User: The target is a DUF3168 domain-containing protein from Alistipes.

Target sequence: MNRTHLEGAAEKLTTQRDYTFYTGPEDDMGHTVRNYPAAWLAPPELHAVEGRTHGRATYDMTLHLLRPGARISPAERRTALAEMEAQMIEIFAELSLDERILAVEGLSVRPRSFSLTPHGEISQTATARIVTWF

Starting minibinder: MDLDIAKLTLIDRAEVIDDDGREVTVYEFDLTDKDGKPLRTLQLYLKGDDDGGWEVELYFTKPDESGKPLSPEEKADAKAAFKELRDVIAAFRQ

Folding the sequences together gives this model.
């Protein structure tokens, strides 16, 4: 089950970096997240299935890292966003070492202009296509 | 701009214009074993944005689908290379 494997890998890689891991539809983040720093994985979306002898399944993967945004200075915000970007790059780079993963493609990491929830978090959002083997 | 990542071998550097008309520098690196065989290929796209900053896009691929597991040493080298890569990218943000 490559989808379940991706979810487990994301949980491991984020919790190793002291994030509390959550997953589910993004509309539920404000109701669900209680512990910061938090990582939220949107449900991986199957983009493509290929192959006859060996199957490839490509998933669109979206991961959010969230930290408290209240009462931090602009300089502290910039530092936190840079740290979160670095963590996100490392998470996906290490994901690419997974035995079931052939490629991490088009990894892009961006801070959001708007809070993803009413709680005013600072965030970095990664999107990528994950090519898996089955 | 020249990037030097000690654990990676630079294979190619190209400057292109993307579909949106932006100037993009593409770096291709290999992580190799002790004999020079590619273990992983990394592509880094550095795109100028409208605000004078940088957008980055990364690709991490296996050169061979039949791929054997990396040795513990090879995994350590990959992780060290990834840490240096993230630090180089972070330096562009400052």
């Amino acid at each position: 089950m490559n989808r379940t494997h991706l979810e487990g890998a994301a949980e491991k890689l984020t919790t190793q970096r002291d994030y509390t891991f959550y997953t589910g539809p993004e509309d539920d983040m404000g109701h669900t997240v209680r512990n910061y720093p938090a990582a939220w994985l949107a449900p991986p979306e199957l983009h493509a299935v290929e192959g006859r002898t060996h199957g490839r399944a490509t998933y669109d993967m979206t991961l959010h890292l969230l930290r408290p945004g209240a009462r931090i200075s602009p300089a502290e915000r910039r530092t936190a966003l840079a740290e979160m970007e670095a963590q996100m790059i490392e998470i996906f780079a290490e994901l690419s070492l997974d035995e079931r993963i052939l490629a991490v493609e088009g990894l892009s990491v961006r801070p959001r202009s708007f809070s993803l929830t009413p709680h005013g978090e600072i965030s970095q959002t990664a999107t990528a296509r994950i090519v898996t083997w089955f | 701009m020249d990037l030097d990542i000690a654990k990676l071998t630079l294979i190619d550097r190209a400057e292109v214009i993307d579909d949106d008309g932006r100037e993009v520098t593409v770096y291709e690196f290999d992580l190799t074993d002790k004999d020079g065989k590619p273990l992983r290929t990394l592509q880094l796209y550095l795109k100028g944005d409208d605000d004078g900053g940088w957008e980055v896009e990364l690709y991490f691929t296996k050169p061979d689908e039949s791929g054997k597991p990396l040795s513990p040493e090879e995994k350590a080298d990959a992780k060290a290379a990834f840490k240096e890569l993230r630090d180089v990218i972070a330096a562009f943000r400052q």

Every structure and outcome here comes from computation, and none is measured.

Tell me what E55D+F60I+K62R does to predicted affinity.

Expert: It raises it, making this the best design so far. The binder's loop residue 62, as arginine, hydrogen-bonds to the backbone of target D98 and E99 as well as I101. On the neighboring strand, D55 keeps the salt bridge to target R110, and I60 keeps its backbone bond to target V104. Arginine's extra hydrogen-bond donors plausibly help, though no substitution is tested alone.

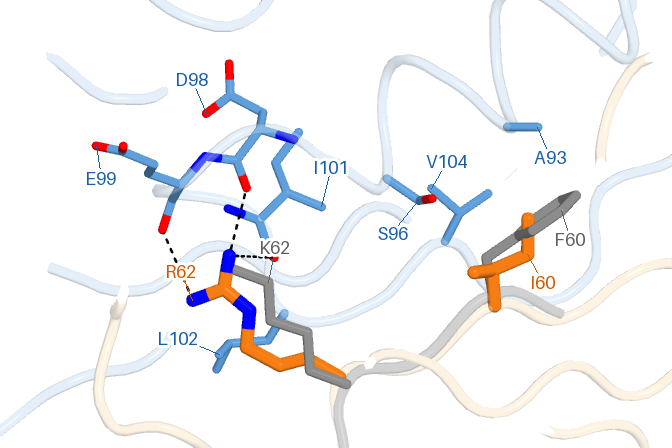
F60I and K62R near target A93, S96, D98, E99, I101, L102 and V104, with old side chains gray, new ones orange and target residues blue. Here and below, any dashes link polar atoms that lie close in one sampled model; the description keeps to bonds found in a majority of the models.

User: Is Y59R+R62K+R93W predicted to bind less well than the best design so far?

Expert: Yes, far less well. Strand residue R59 gains a salt bridge to target E105, but K62 drops the hydrogen bonds to target D98, E99 and I101. On the binder's helix, W93 loses arginine's salt bridge to target E85 and its bond to the V109 backbone. These polar losses probably outweigh the gain.

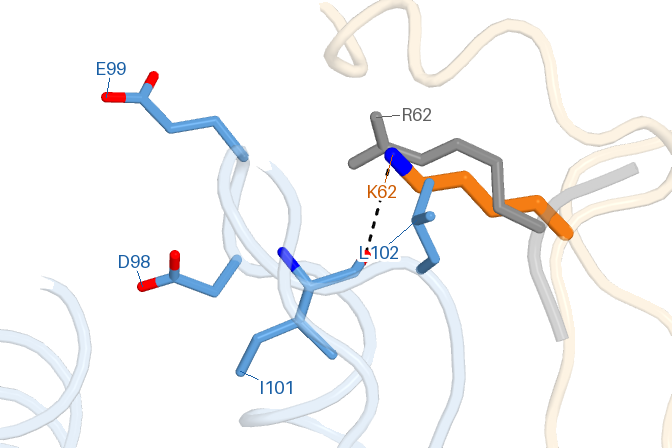
R62K beside target D98, E99, I101 and L102.

User: What is the expected affinity change for Y59L+E65R+R93E?

Expert: A large decrease. L59 still touches target E105, but the charge reversals turn salt bridges into likely repulsions: the binder's loop residue R65 now faces target R56, and its E93 faces target E85.

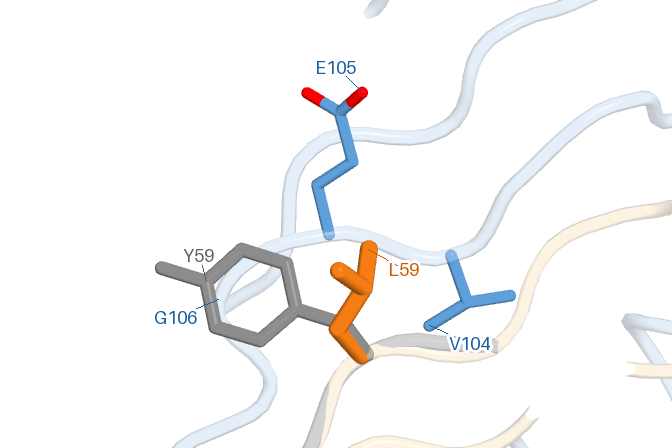
Y59L beside target V104, E105 and G106.

User: Where does E57Q+Y59W+F82W land in the predictions?

Expert: Far below the best design so far. Strand residues Q57 and W59 keep their contacts, while W82 on the helix stays against target A93 and L97 but leaves E94. Elsewhere, binder K83 loses a salt bridge to target E90, and binder L70 leaves target L97. These modest changes don't clearly explain such a drop.

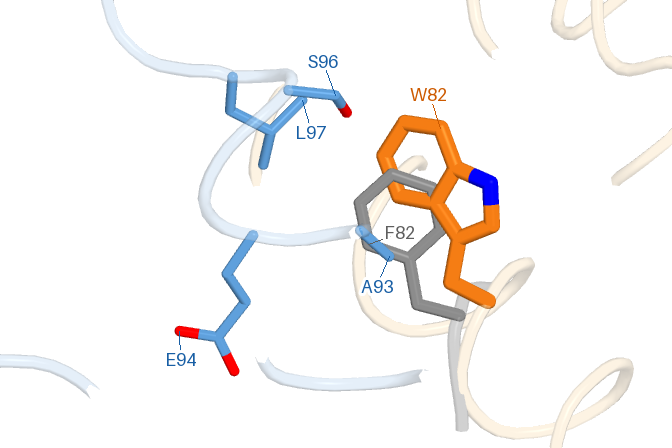
F82W beside target A93, E94, S96 and L97.

User: Could you tell me whether R40Y+L58D+E65L improves predicted affinity?

Expert: No, it drops sharply, and the binder cannot be placed reliably on the target. Previously, its R40 hydrogen-bonded to the backbone of target S96, L58 lay against target L107, and E65 paired with target R56. A charge in leucine's hydrophobic spot could be costly, but that remains a guess.

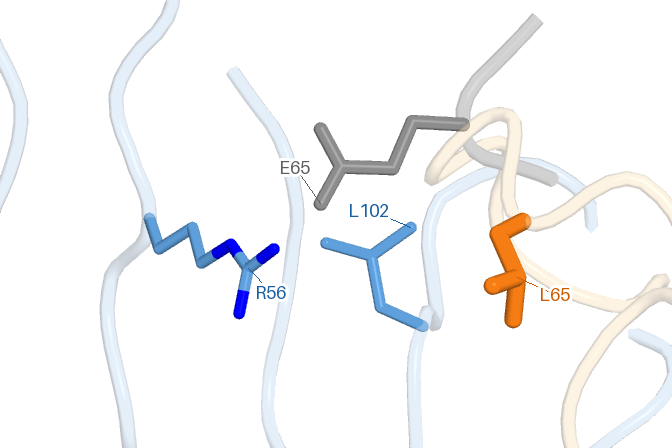
E65L near target R56 and L102, with the variant laid onto the earlier design's pose.

User: Were the binder to carry R62V+E65V+L70V, how would it fare?

Expert: It is predicted to do far worse than the best design so far. In the binder's loop, V62 retains only target L102, V65 gives up the salt bridge to target R56, and V70 hardly reaches target L97. Valine seems too short for these reaches, and its side chain cannot hydrogen-bond.

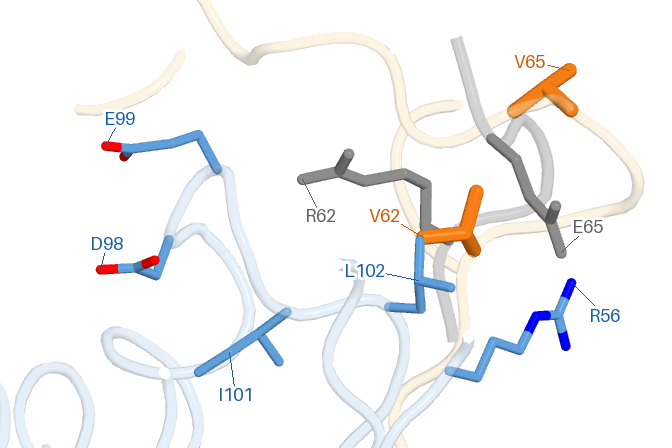
R62V and E65V beside target R56, D98, E99, I101 and L102.

User: What does K47W+W54K+G67R do to modelled affinity?

Expert: It raises it, and this becomes the best design so far. Binder positions 47 and 54 make no lasting target contact before or after. Loop residue G67 only grazed target W133, whereas R67 rests against both H54 and W133. Arginine's long, flat-ended side chain suits aromatic rings, so it is the likeliest contributor, although the other substitutions could act indirectly.

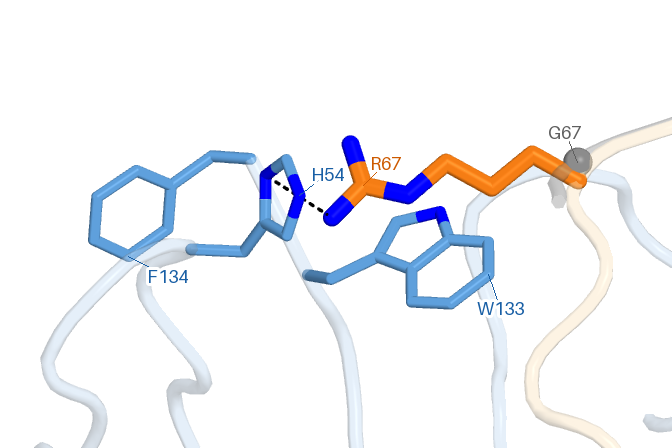
G67R beside target H54, W133 and F134.

User: Is R40T+L58F+R86K expected to bind less well than that design?

Expert: Yes, much less well. T40 loses target S96 and L97. F58 reaches target I89 but gives up a backbone bond to G106. On the helix, K86 keeps the salt bridge to target E90 but leaves target I89. Binder R62 and R93 also lose hydrogen bonds, suggesting a disturbance that spreads across the interface.

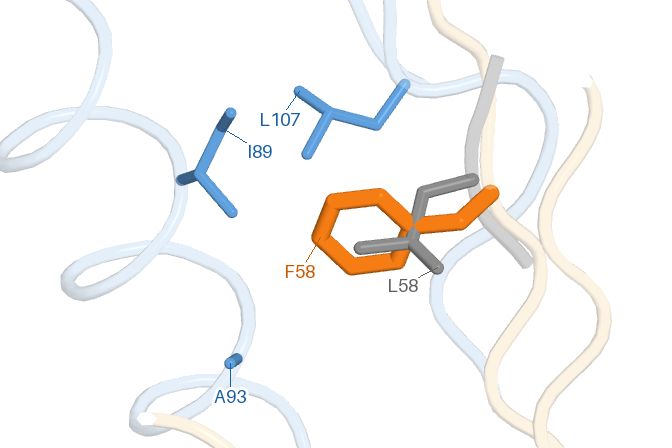
L58F beside target I89, A93 and L107.

User: What affinity change is expected for D4N+V56I+T61A?

Expert: None to speak of, so these substitutions are not kept. Binder position 4 stays out of contact. On the strand, I56 only brushes target I89, L107 and S108, and A61 touches target A103 as threonine did, suggesting that the hydroxyl is dispensable.

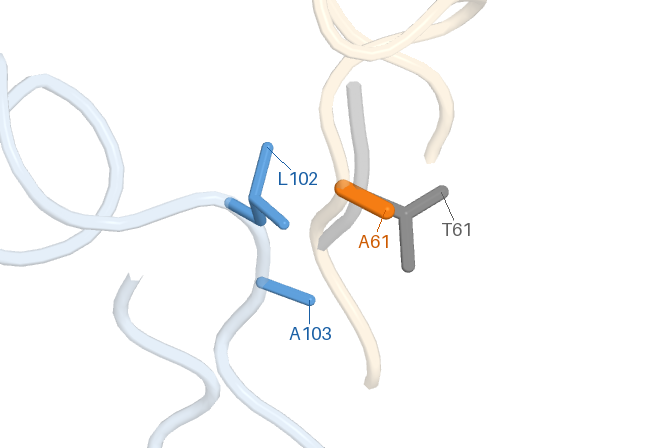
T61A beside target L102 and A103.

User: Where does L58W+Y59D+F82H land relative to the best design so far?

Expert: Far below it in the predictions. W58 keeps the backbone bonds to target G106 and L107 but loses leucine's side-chain contact with L107. D59 hydrogen-bonds to target G106, yet brings an acid next to E105. The more polar H82 leaves target L97, as does binder L70. Poorer hydrophobic contact is a plausible cause.

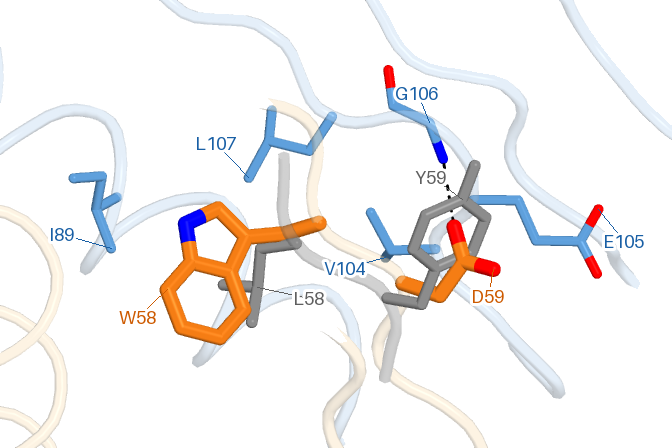
L58W and Y59D beside target I89, V104, E105, G106 and L107.

User: Does Y59T+E65P+S66T improve predicted affinity?

Expert: No, it holds steady, and the best design so far stays. T59 touches target E105 and hydrogen-bonds to the G106 backbone. P65 trades the salt bridge to target R56 for contact with L102, while staying against W133. T66, like serine, makes no lasting contact. Neither the tyrosine ring nor that salt bridge appears essential.

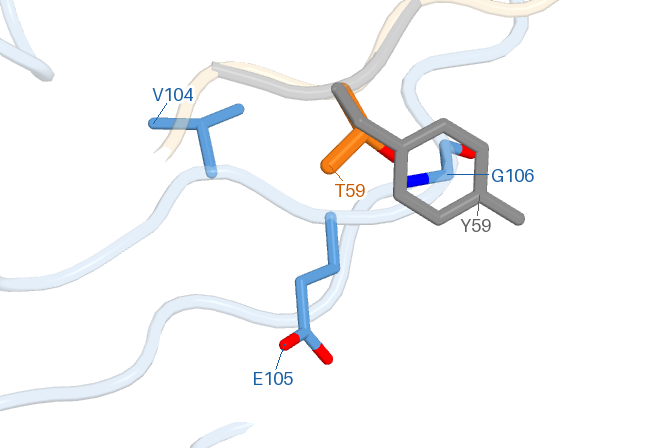
Y59T beside target V104, E105 and G106.

User: How would a binder carrying Y59A+R67L+A78K fare?

Expert: Far worse than the best design so far, by prediction. A59 only skims target V104 and E105, and neighboring binder L58 loses its backbone bond to target G106. L67 abandons target H54 and W133, while K78 on the helix touches target L97 as alanine did. Lost aromatic contact and weaker strand pairing may both matter.

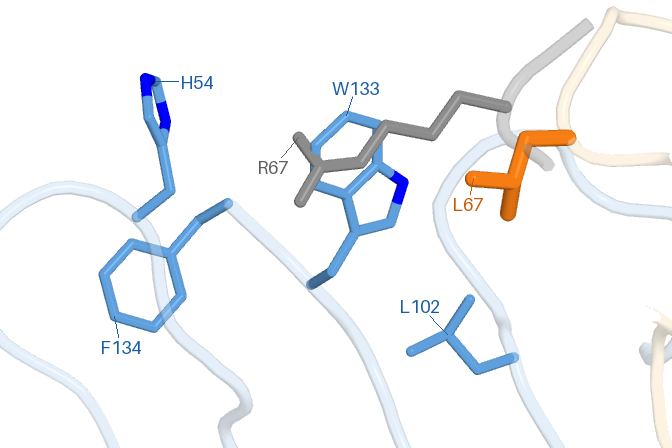
R67L near target H54, L102, W133 and F134.

User: Tell me what P69M+F82A+R93E does to predicted affinity.

Expert: It lowers it greatly. In the loop, M69 touches target E99 more fully than proline did. But A82 scarcely reaches target A93, where phenylalanine covered A93, E94 and L97, and binder E93 again faces the like charge of target E85. The helix seems to lose both a hydrophobic anchor and an electrostatic one.

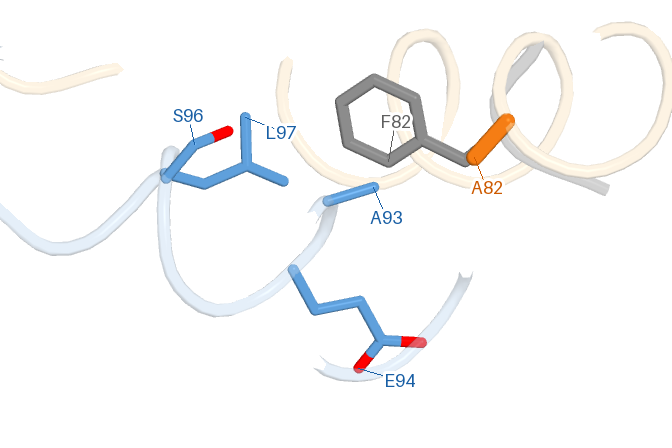
F82A beside target A93, E94, S96 and L97.

User: Is L58I+Y59A+F82W predicted to bind less well?

Expert: No, about as well, though it is not carried forward. I58 preserves the strand's backbone bonds and touches target I89 and L107. A59 makes only slight contact. W82 covers target A93, E94 and L97 and hydrogen-bonds to the A93 backbone. Y59A and F82W are thus tolerated in this company, so neither can simply be blamed for the earlier drops.

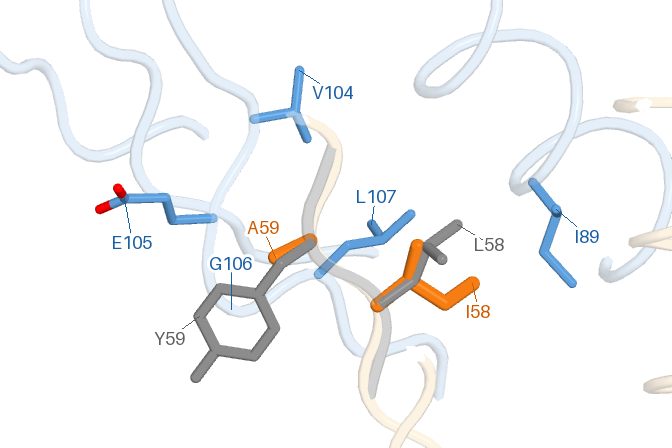
L58I and Y59A beside target I89, V104, E105, G106 and L107.

User: What is the expected affinity change for Y59T+S66T+F82D?

Expert: A large decrease. D82 loses phenylalanine's contacts with target A93, E94 and L97, the binder shifts, and its R62 and E65 lose polar contacts. Y59T and S66T behave as they did in the neutral candidate containing both, which points to F82D. A short acid likely suits neither the hydrophobic patch nor nearby target E94.

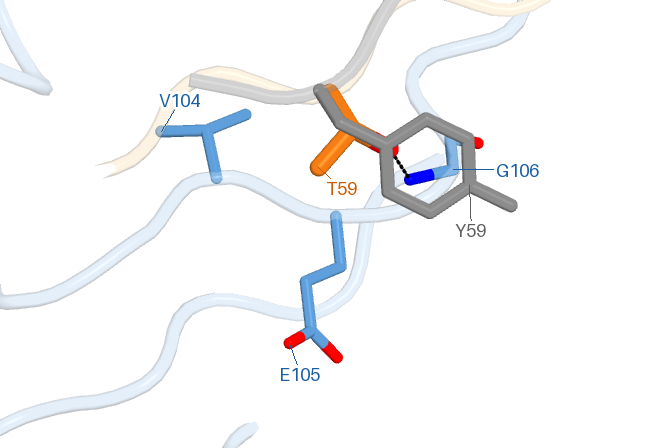
Y59T beside target V104, E105 and G106.

User: Where does D2P+E65P+K79R land in the predictions?

Expert: On par with the best design so far, which stays. P2 makes no lasting contact, and P65 again swaps target R56 for L102. On the helix, R79 forms a salt bridge with target E94, which lysine merely touched. Small losses may offset that, including binder R62's bond to target D98.

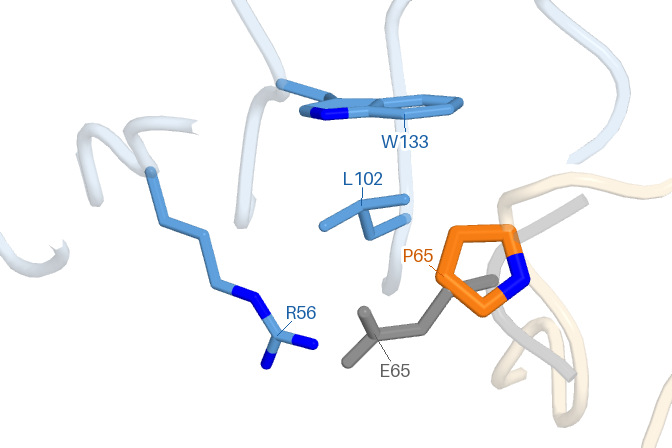
E65P beside target R56, L102 and W133.

User: Could you tell me whether R62Y+L70F+F82W improves modelled affinity?

Expert: No, it falls steeply. Y62 only grazes target L102 and loses all of arginine's hydrogen bonds to the target. F70 still meets target L97, but W82 now touches only A93. Losing arginine probably matters, and the enlarged side chains may also compete for room around L97.

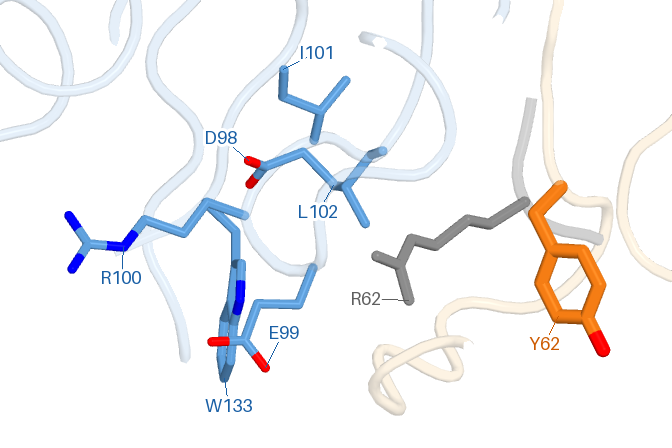
R62Y near target D98, E99, R100, I101, L102 and W133.

User: Were the binder to carry L58W+F82R+R93F, how would it fare?

Expert: It is predicted to do far worse, with no trustworthy binding arrangement. The substitutions add bulk where leucine met target L107, put a charge where phenylalanine met target L97, and remove the partner of target E85. Any of these could contribute.

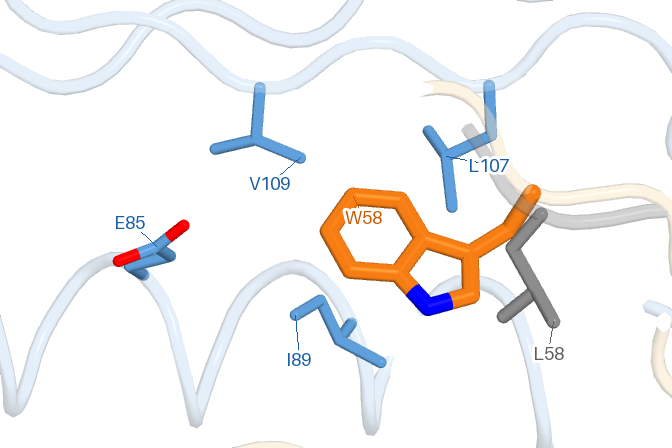
L58W beside target E85, I89, L107 and V109.

User: Which design is best overall, and what does this target want?

Expert: The best carries E55D+F60I+K62R and K47W+W54K+G67R. It is predicted to bind better than the starting design, with a confidently modelled interface.

Its sequence is: MDLDIAKLTLIDRAEVIDDDGREVTVYEFDLTDKDGKPLRTLQLYLWGDDDGGKDVELYITRPDESRKPLSPEEKADAKAAFKELRDVIAAFRQ

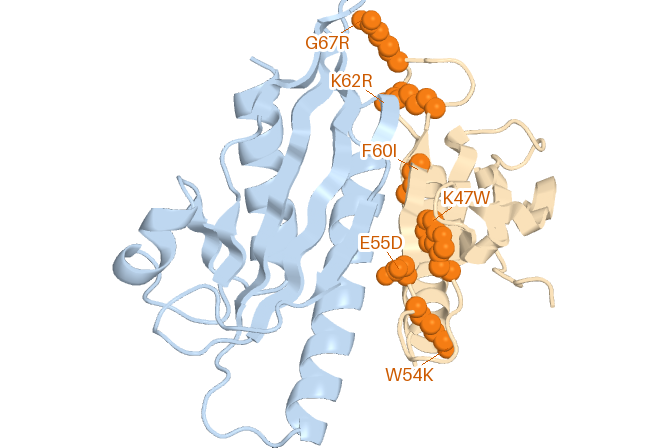
The final complex, with the target pale blue, the binder pale orange and side chains that differ from the start as orange spheres.

The predictions favor a binder strand whose residues 58 and 60 pair with the backbone of target V104, G106 and L107. Leucine or isoleucine suits 58, isoleucine serves at 60, and an acid at 55 meets target R110. Positions 59 and 61 can accept small side chains.

In the binder's loop, they favor arginine at 62 for the target backbone around D98 to I101, and arginine at 67 against target H54 and W133. Position 65 accepts glutamate or proline. On the helix, they favor a large hydrophobic ring at 82 over target A93 and L97, with binder R40 and L70 also touching L97, and arginines at 86 and 93 for target E90 and E85.

Because substitutions come in groups, individual effects remain inferences. The predictions argue against replacing the binder's R62 or R93, placing like charges opposite target E85 or R56, putting an acid or an aromatic ring at 58, and making 82 small or charged.